A tryptophan sits among the mostly helical residues of this site on a DUF2937 family protein from unclassified Nitrospira, the target of a 63-residue minibinder. Every structure here is computed, and each mutation's effect is inferred from those predictions rather than measured.

Target: MNLWISSIVTMGALALGFAVWFGPKLIATWLFKNVEHKFNEKLEAVRADFRKKEEEFRDLRSGAMTAMASRQIALENRRLEAVDQLWSSMIALSGARNISSLMASVNFDTAAEEATRNPKVREAFAMMDSAFDYKKLDLSGAEKARPFVSPMAWALFSAYRAIAMQAVVKLQIIKTGIGADLLKKDAV

Starting binder: MSIEELLKSFEEDDPEAEKKLQEKVEEILEKGNDAEAGGKAFELALRFDRSQPKLRKKKKSKS

This is the structural model for those sequences.
């Protein structure tokens, strides 16, 4: 019975001596490892966050460059489309261009006055108009094309359209016989 | 200068193609002021615009 108690007391004394002698060192070591571990966790979290942000920035930059390239291609396609729209409008004005060529040899004032008095003159000029229906002319495509073509191309289109359509208007006045008479009040 | 020579300059990367176009347009319009002359000048301007897209600027800068 006493030997058992003595053994326990001896073990306790050794344990206490060990704790007193090495306790401060063990506590300092444990605190240092705990602080270092938390610091390393925080560093790893910060590094992970930076990597994530770098990946996000790289993805945004790549997407922005792709969008800029796509916009450039879309703009260039629209410019070519605008050229095609003006070309189609030039073809649609072919009848007006033909009327302008025929009307170039006609003295408008003389023809308009004669057409007032003579139905056969009106009928002759109506034959010039039979192949071209100005009421069905649609040039809305040309107006849409204007921002996308060169200023030279637009200026020349505008002049071409104006000259050709002026001839069409002159033909309508002669064909109906109302021009000179309306101004003189002879027809009314 | 002939219309064929002008059109060839559009296809060849001629830095003076636009000036040559302007000179030819002026020549055509001096000879006539009717819809036929206007139409010819307009067609040349459209052919130039078609031959000179913004892509040619990128091609030059690539080199």
């Amino acid at each position: 019975m006493n030997l058992w108690i003595s053994s326990i007391v001896t073990m306790g004394a050794l344990a206490l001596g060990f704790a007193v002698w090495f306790g401060p060192k063990l506590i300092a070591t444990w605190l240092f490892k705990n602080v270092e571990h938390k610091f390393n966790e925080k560093l790893e979290a910060v590094r992970a966050d930076f990597r994530k942000k770098e990946e996000e920035f790289r993805d945004l930059r790549s997407g922005a460059m792709t969008a800029m390239a796509s916009r450039q291609i879309a703009l260039e396609n629209r410019r070519l489309e605008a050229v095609d729209q003006l070309w189609s409008s030039m073809i649609a004005l072919s009848g007006a261009r033909n009327i302008s060529s025929l009307m170039a040899s006609v003295n408008f004032d003389t023809a308009a006055e004669e057409a007032t008095r003579n139905p056969k003159v009106r009928e002759a000029f109506a034959m010039m108009d039979s192949a071209f229906d100005y009421k069905k002319l649609d040039l809305s495509g040309a107006e849409k094309a204007r921002p996308f073509v060169s200023p030279m191309a637009w200026a020349l289109f505008s002049a071409y359209r104006a000259i050709a359509m002026q001839a069409v208007v002159k033909l309508q006045i002669i064909k109906t016989g109302i021009g000179a008479d309306l101004l003189k009040k002879d027809a009314v | 200068m002939s219309i064929e020579e002008l059109l060839k300059s559009f296809e060849e990367d001629d830095p003076e193609a636009e000036k040559k176009l302007q000179e030819k347009v002026e020549e055509i319009l001096e000879k006539g002021n009717d819809a036929e002359a206007g139409g010819k000048a307009f067609e040349l301007a459209l052919r130039f615009d078609r031959s000179q897209p913004k892509l040619r600027k990128k091609k030059k800068s690539k080199s």

All mutations are made in the incumbent, the best binder so far, and carry forward only if they improve on it.

## Round 1: positions 36 and 49

Would glutamate 36 to histidine, with aspartate 49 to alanine, be a gain or a loss for binding?

Result: A large predicted loss. Binder Glu36 forms a salt bridge with target Arg97, while binder Asp49 hydrogen-bonds to the backbone and side chain of target Ser150. Without both carboxylates the binder cannot be placed reliably, and neither mutation can be blamed alone.

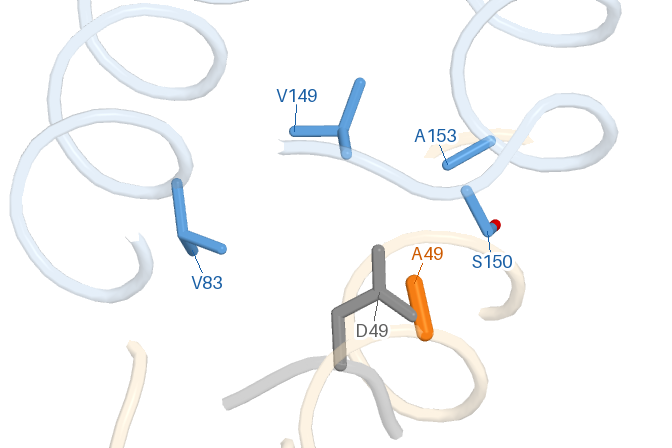
Aspartate 49 to alanine near target Ser150 and Ala153, with the old side chain gray, the new orange and target residues blue. The close-ups each come from a single predicted structure, whose polar contacts are dashed; the text goes by what most predictions agree on, which may be fewer bonds.

## Round 2: positions 42 and 46

Would phenylalanine 42 to arginine, with leucine 46 to tyrosine, give us a better binder?

Result: No, a far worse one is predicted. Both original residues nestle against target Leu86 and its hydrophobic neighbours. The variant finds no convincing position, perhaps because this patch resists charge or added bulk.

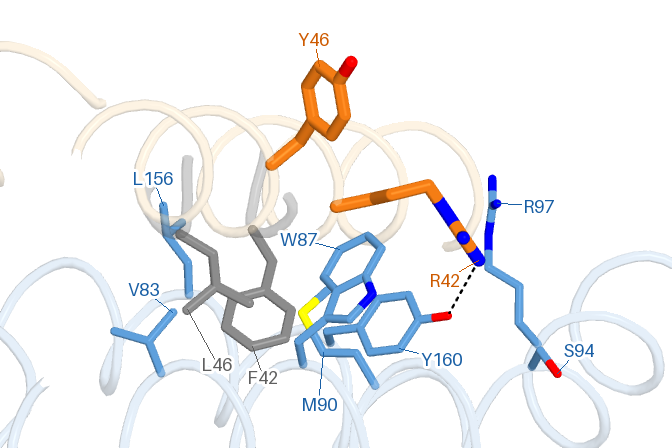
Phenylalanine 42 to arginine and leucine 46 to tyrosine, near target Trp87, Met90 and Leu156.

## Round 3: positions 36 and 55

Can anyone tell me whether glutamate 36 to phenylalanine, with leucine 55 to phenylalanine, improves affinity?

Result: No, predicted affinity drops. The new rings rest against target Arg97 and Glu76 respectively, but the salt bridge to the former and a backbone hydrogen bond to the latter disappear. Packing apparently fails to repay those losses.

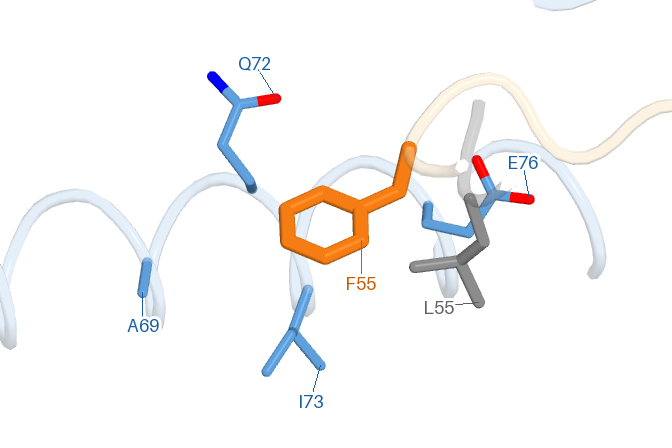
Leucine 55 to phenylalanine, overlaid near target Ile73 and Glu76.

## Round 4: positions 41 and 49

Should we expect alanine 41 to methionine, with aspartate 49 to glutamate, to keep, gain or lose binding?

Result: Likely to lose it, heavily. Binder Ala41 lies against target Leu156, and binder Asp49 bonds to target Ser150. Longer side chains may crowd either spot, though the variant's placement is too uncertain to tell.

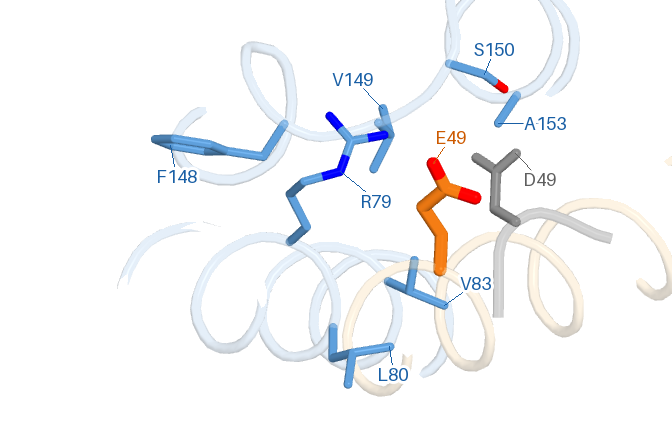
Aspartate 49 to glutamate, overlaid near target Val149 and Ser150.

## Round 5: position 42

Is phenylalanine 42 to alanine predicted to strengthen or weaken binding?

Result: Predicted to weaken it greatly. The ring contacts target Leu86, Met90, Leu156 and Phe157. A methyl group probably leaves that hydrophobic space unfilled, and no dependable complex emerges.

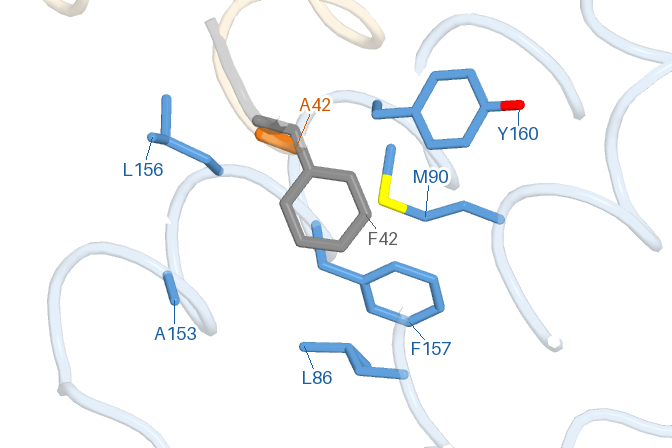
Phenylalanine 42 to alanine among target Leu86, Met90, Leu156 and Phe157.

## Round 6: position 36

Could glutamate 36 to glutamine give the binder a tighter hold?

Result: No, the modelled hold stays similar. The amide exchanges the salt bridge for hydrogen bonds to target Arg97 and Ser101, suggesting that neutral polar contacts can substitute for charge here.

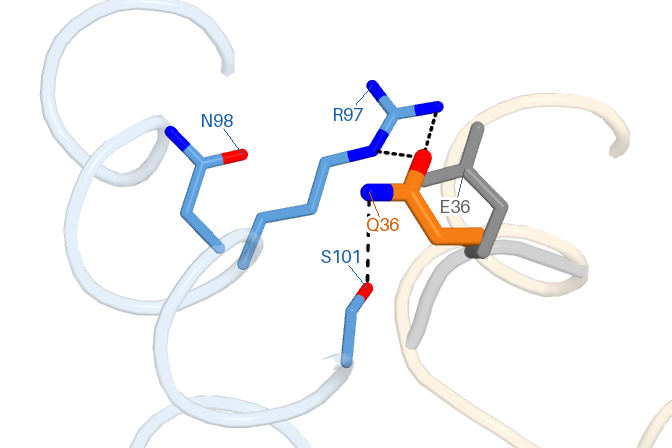
Glutamate 36 to glutamine beside target Arg97 and Ser101.

## Round 7: positions 46 and 49

Would leucine 46 to valine, with aspartate 49 to asparagine, be a gain or a loss?

Result: A large computed loss, with no trustworthy arrangement. Valine may fall short of target Leu86 and Trp87, while asparagine may accept hydrogen bonds from target Ser150 less well. Either or both could be responsible.

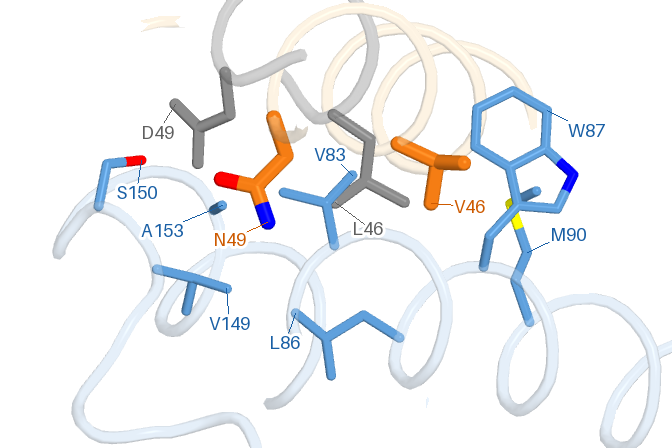
Leucine 46 to valine and aspartate 49 to asparagine, overlaid near target Leu86, Trp87 and Ser150.

## Round 8: position 50

Would ordering arginine 50 to proline get us a better binder?

Result: No, a much worse one is expected. The arginine touches target Val83 and pairs with target Asp84. Proline removes the charge and probably distorts the binder's third helix; the docking becomes uncertain.

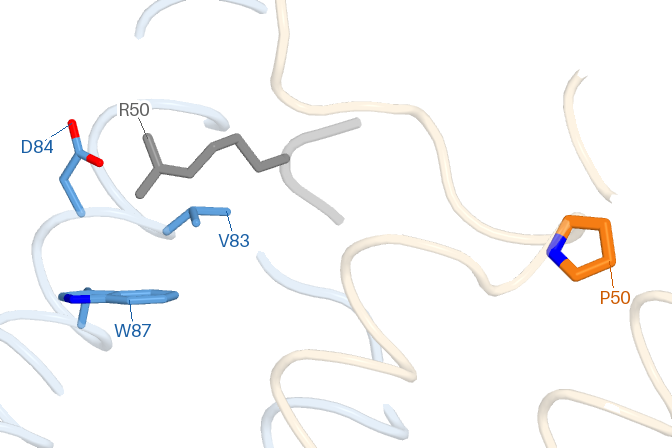
Arginine 50 to proline, overlaid near target Val83 and Asp84.

## Round 9: position 25

Who can say whether valine 25 to methionine improves affinity?

Result: Predicted affinity drops sharply. From the binder's second helix, the valine meets target Leu156. Methionine is also hydrophobic but may be too long, an inference with no reliable structure to check it.

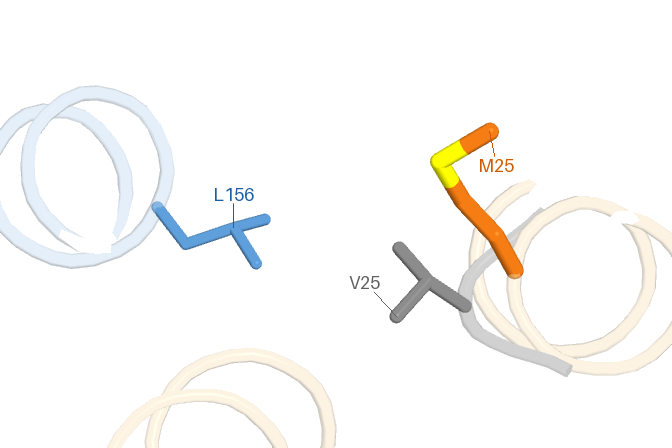
Valine 25 to methionine, overlaid beside target Leu156.

## Round 10: position 58

Do you expect lysine 58 to threonine to keep, gain or lose binding?

Result: Likely to keep it. The lysine only grazes target Gln72 and threonine makes no lasting contact, so little seems at stake. The starting design remains the incumbent.

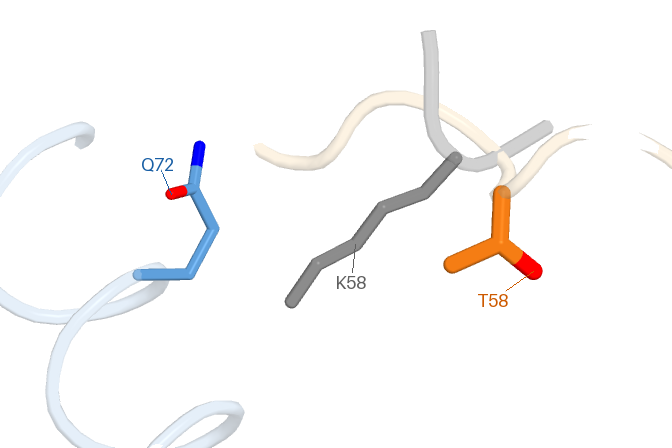
Lysine 58 to threonine near target Gln72.

## Round 11: position 42

Should phenylalanine 42 to leucine strengthen or weaken binding?

Result: Predicted to strengthen it. Leucine keeps contact with target Met90, Leu156 and Phe157, trading Leu86 for Tyr160. Binder Asp49 and Gln52 also gain backbone hydrogen bonds to target Arg79. A branched hydrophobic side chain may fit better than a flat ring while filling space that alanine cannot. Leu42 joins the incumbent.

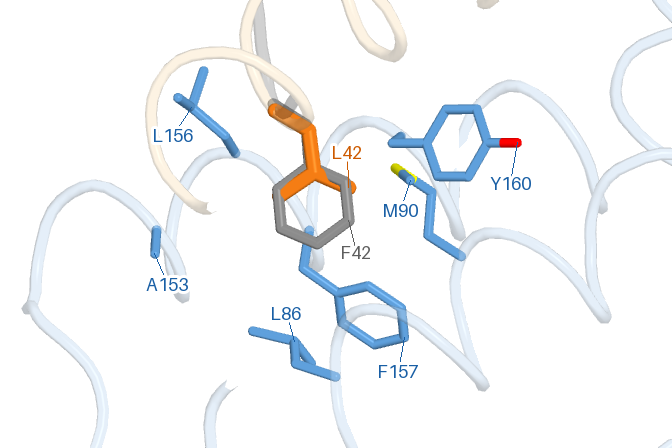
Phenylalanine 42 to leucine among target Met90, Leu156, Phe157 and Tyr160.

## Round 12: positions 40 and 50

Could lysine 40 to glutamate, with arginine 50 to tyrosine, tighten the hold?

Result: No, the modelled hold is far looser. Binder position 40 merely brushes target Arg97 either way. The tyrosine leans on target Leu80 and Val83 but forfeits the salt bridge to Asp84, a plausible cause that this pair cannot isolate.

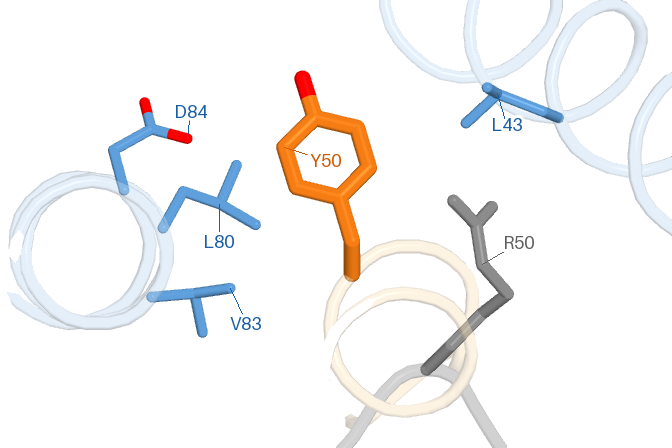
Arginine 50 to tyrosine, overlaid near target Leu80, Val83 and Asp84.

## Round 13: position 46

Would leucine 46 to lysine be a gain or a loss?

Result: A large predicted loss. The leucine now sits against target Val83, Leu86, Trp87 and Met90. Burying a charge there is probably costly, and the variant has no credible docking position.

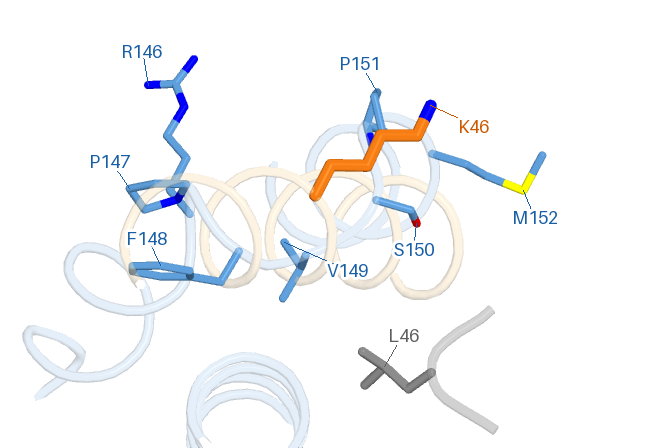
Leucine 46 to lysine, overlaid with target Phe148, Val149 and Ser150 in view.

## Round 14: positions 53 and 57

Would proline 53 to serine, with lysine 57 to isoleucine, give us a better binder?

Result: Yes, a far better one is predicted. The serine hydrogen-bonds to target Glu76, which proline only skimmed, and also meets target Leu80. The isoleucine settles against that same glutamate, where lysine had no steady partner.

Binder Leu42, Ala45 and Arg50 gain packing with target Ala153, Met152 and Leu80 respectively, although the backbone bonds to target Arg79 disappear. Removing proline may let the helix seat better, but the credit belongs to the pair. Both mutations enter the incumbent.

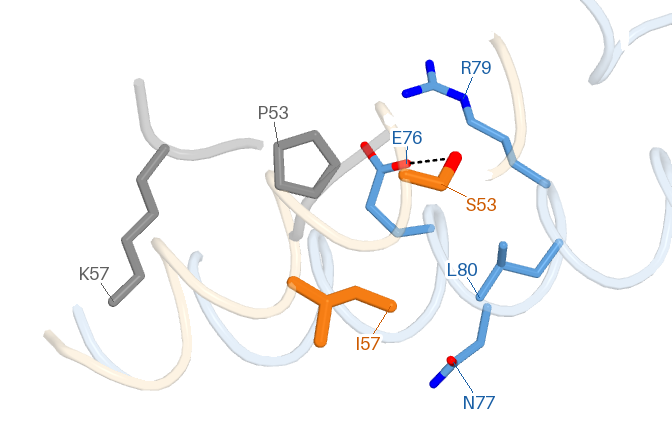
Proline 53 to serine and lysine 57 to isoleucine, overlaid near target Glu76 and Leu80.

## Round 15: positions 36 and 40

Can you tell me whether glutamate 36 to arginine, with lysine 40 to glutamate, improves affinity?

Result: No, computed affinity is steady. The salt bridge to target Arg97 dwindles to a glancing contact, and the new glutamate finds no stable target partner. That bridge appears dispensable in this design.

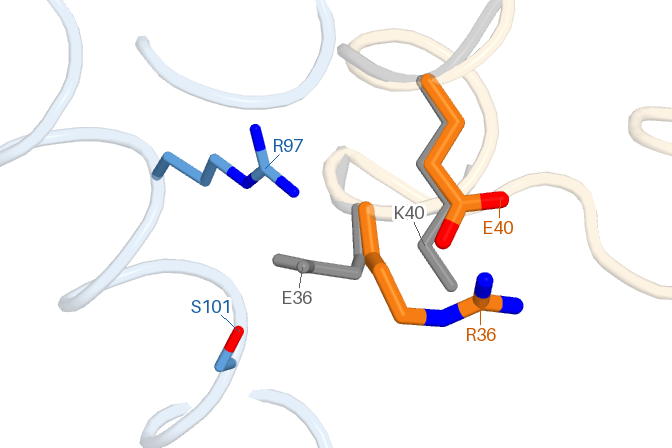
Glutamate 36 to arginine and lysine 40 to glutamate near target Arg97 and Ser101.

## Round 16: positions 43 and 61

Is glutamate 43 to threonine, with serine 61 to valine, expected to keep, gain or lose binding?

Result: Likely to keep it. The threonine preserves packing against target Trp87, and binder position 61 still just reaches target Ile73. Binder Ala35 and Arg47 lose contact with target Ala164 and Trp87 respectively, at no evident cost. The incumbent stands.

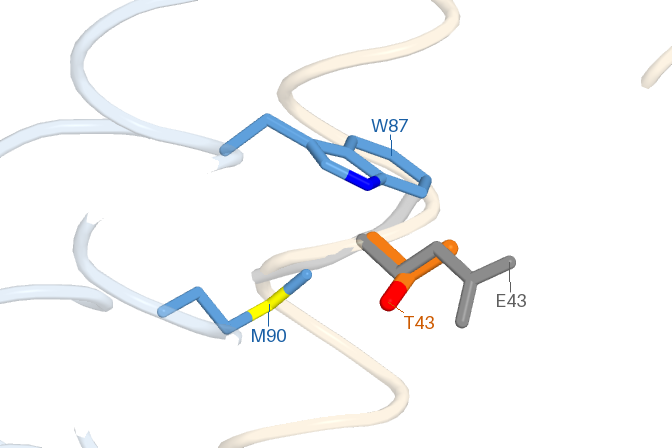
Glutamate 43 to threonine beside target Trp87 and Met90.

## What the target wants

The best design, predicted to bind far better than the start, carries phenylalanine 42 to leucine, proline 53 to serine and lysine 57 to isoleucine.

Final binder: MSIEELLKSFEEDDPEAEKKLQEKVEEILEKGNDAEAGGKALELALRFDRSQSKLRIKKKSKS

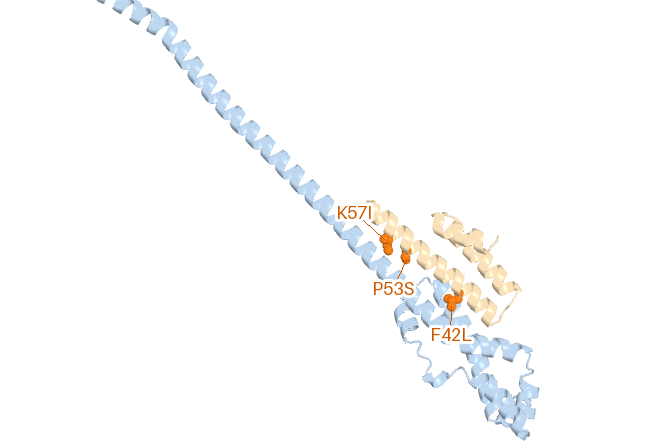
The final complex, with the target pale blue, the binder pale orange and mutated side chains as orange spheres.

The predictions favor a hydrophobic centre, with leucines at binder positions 42 and 46 facing the target surface around Trp87, Met90 and Leu156, flanked by the binder's compact Val25 and Ala41. They favor keeping binder Asp49 for target Ser150, though it is never changed alone, and binder Arg50 for target Asp84. Near target Glu76, they prefer the binder's small polar Ser53 and hydrophobic Ile57 together.

Binder positions 36, 40, 43, 58 and 61 tolerate some change. The predictions argue against charge in the hydrophobic centre, alanine at 42, methionine at 25 and proline at 50.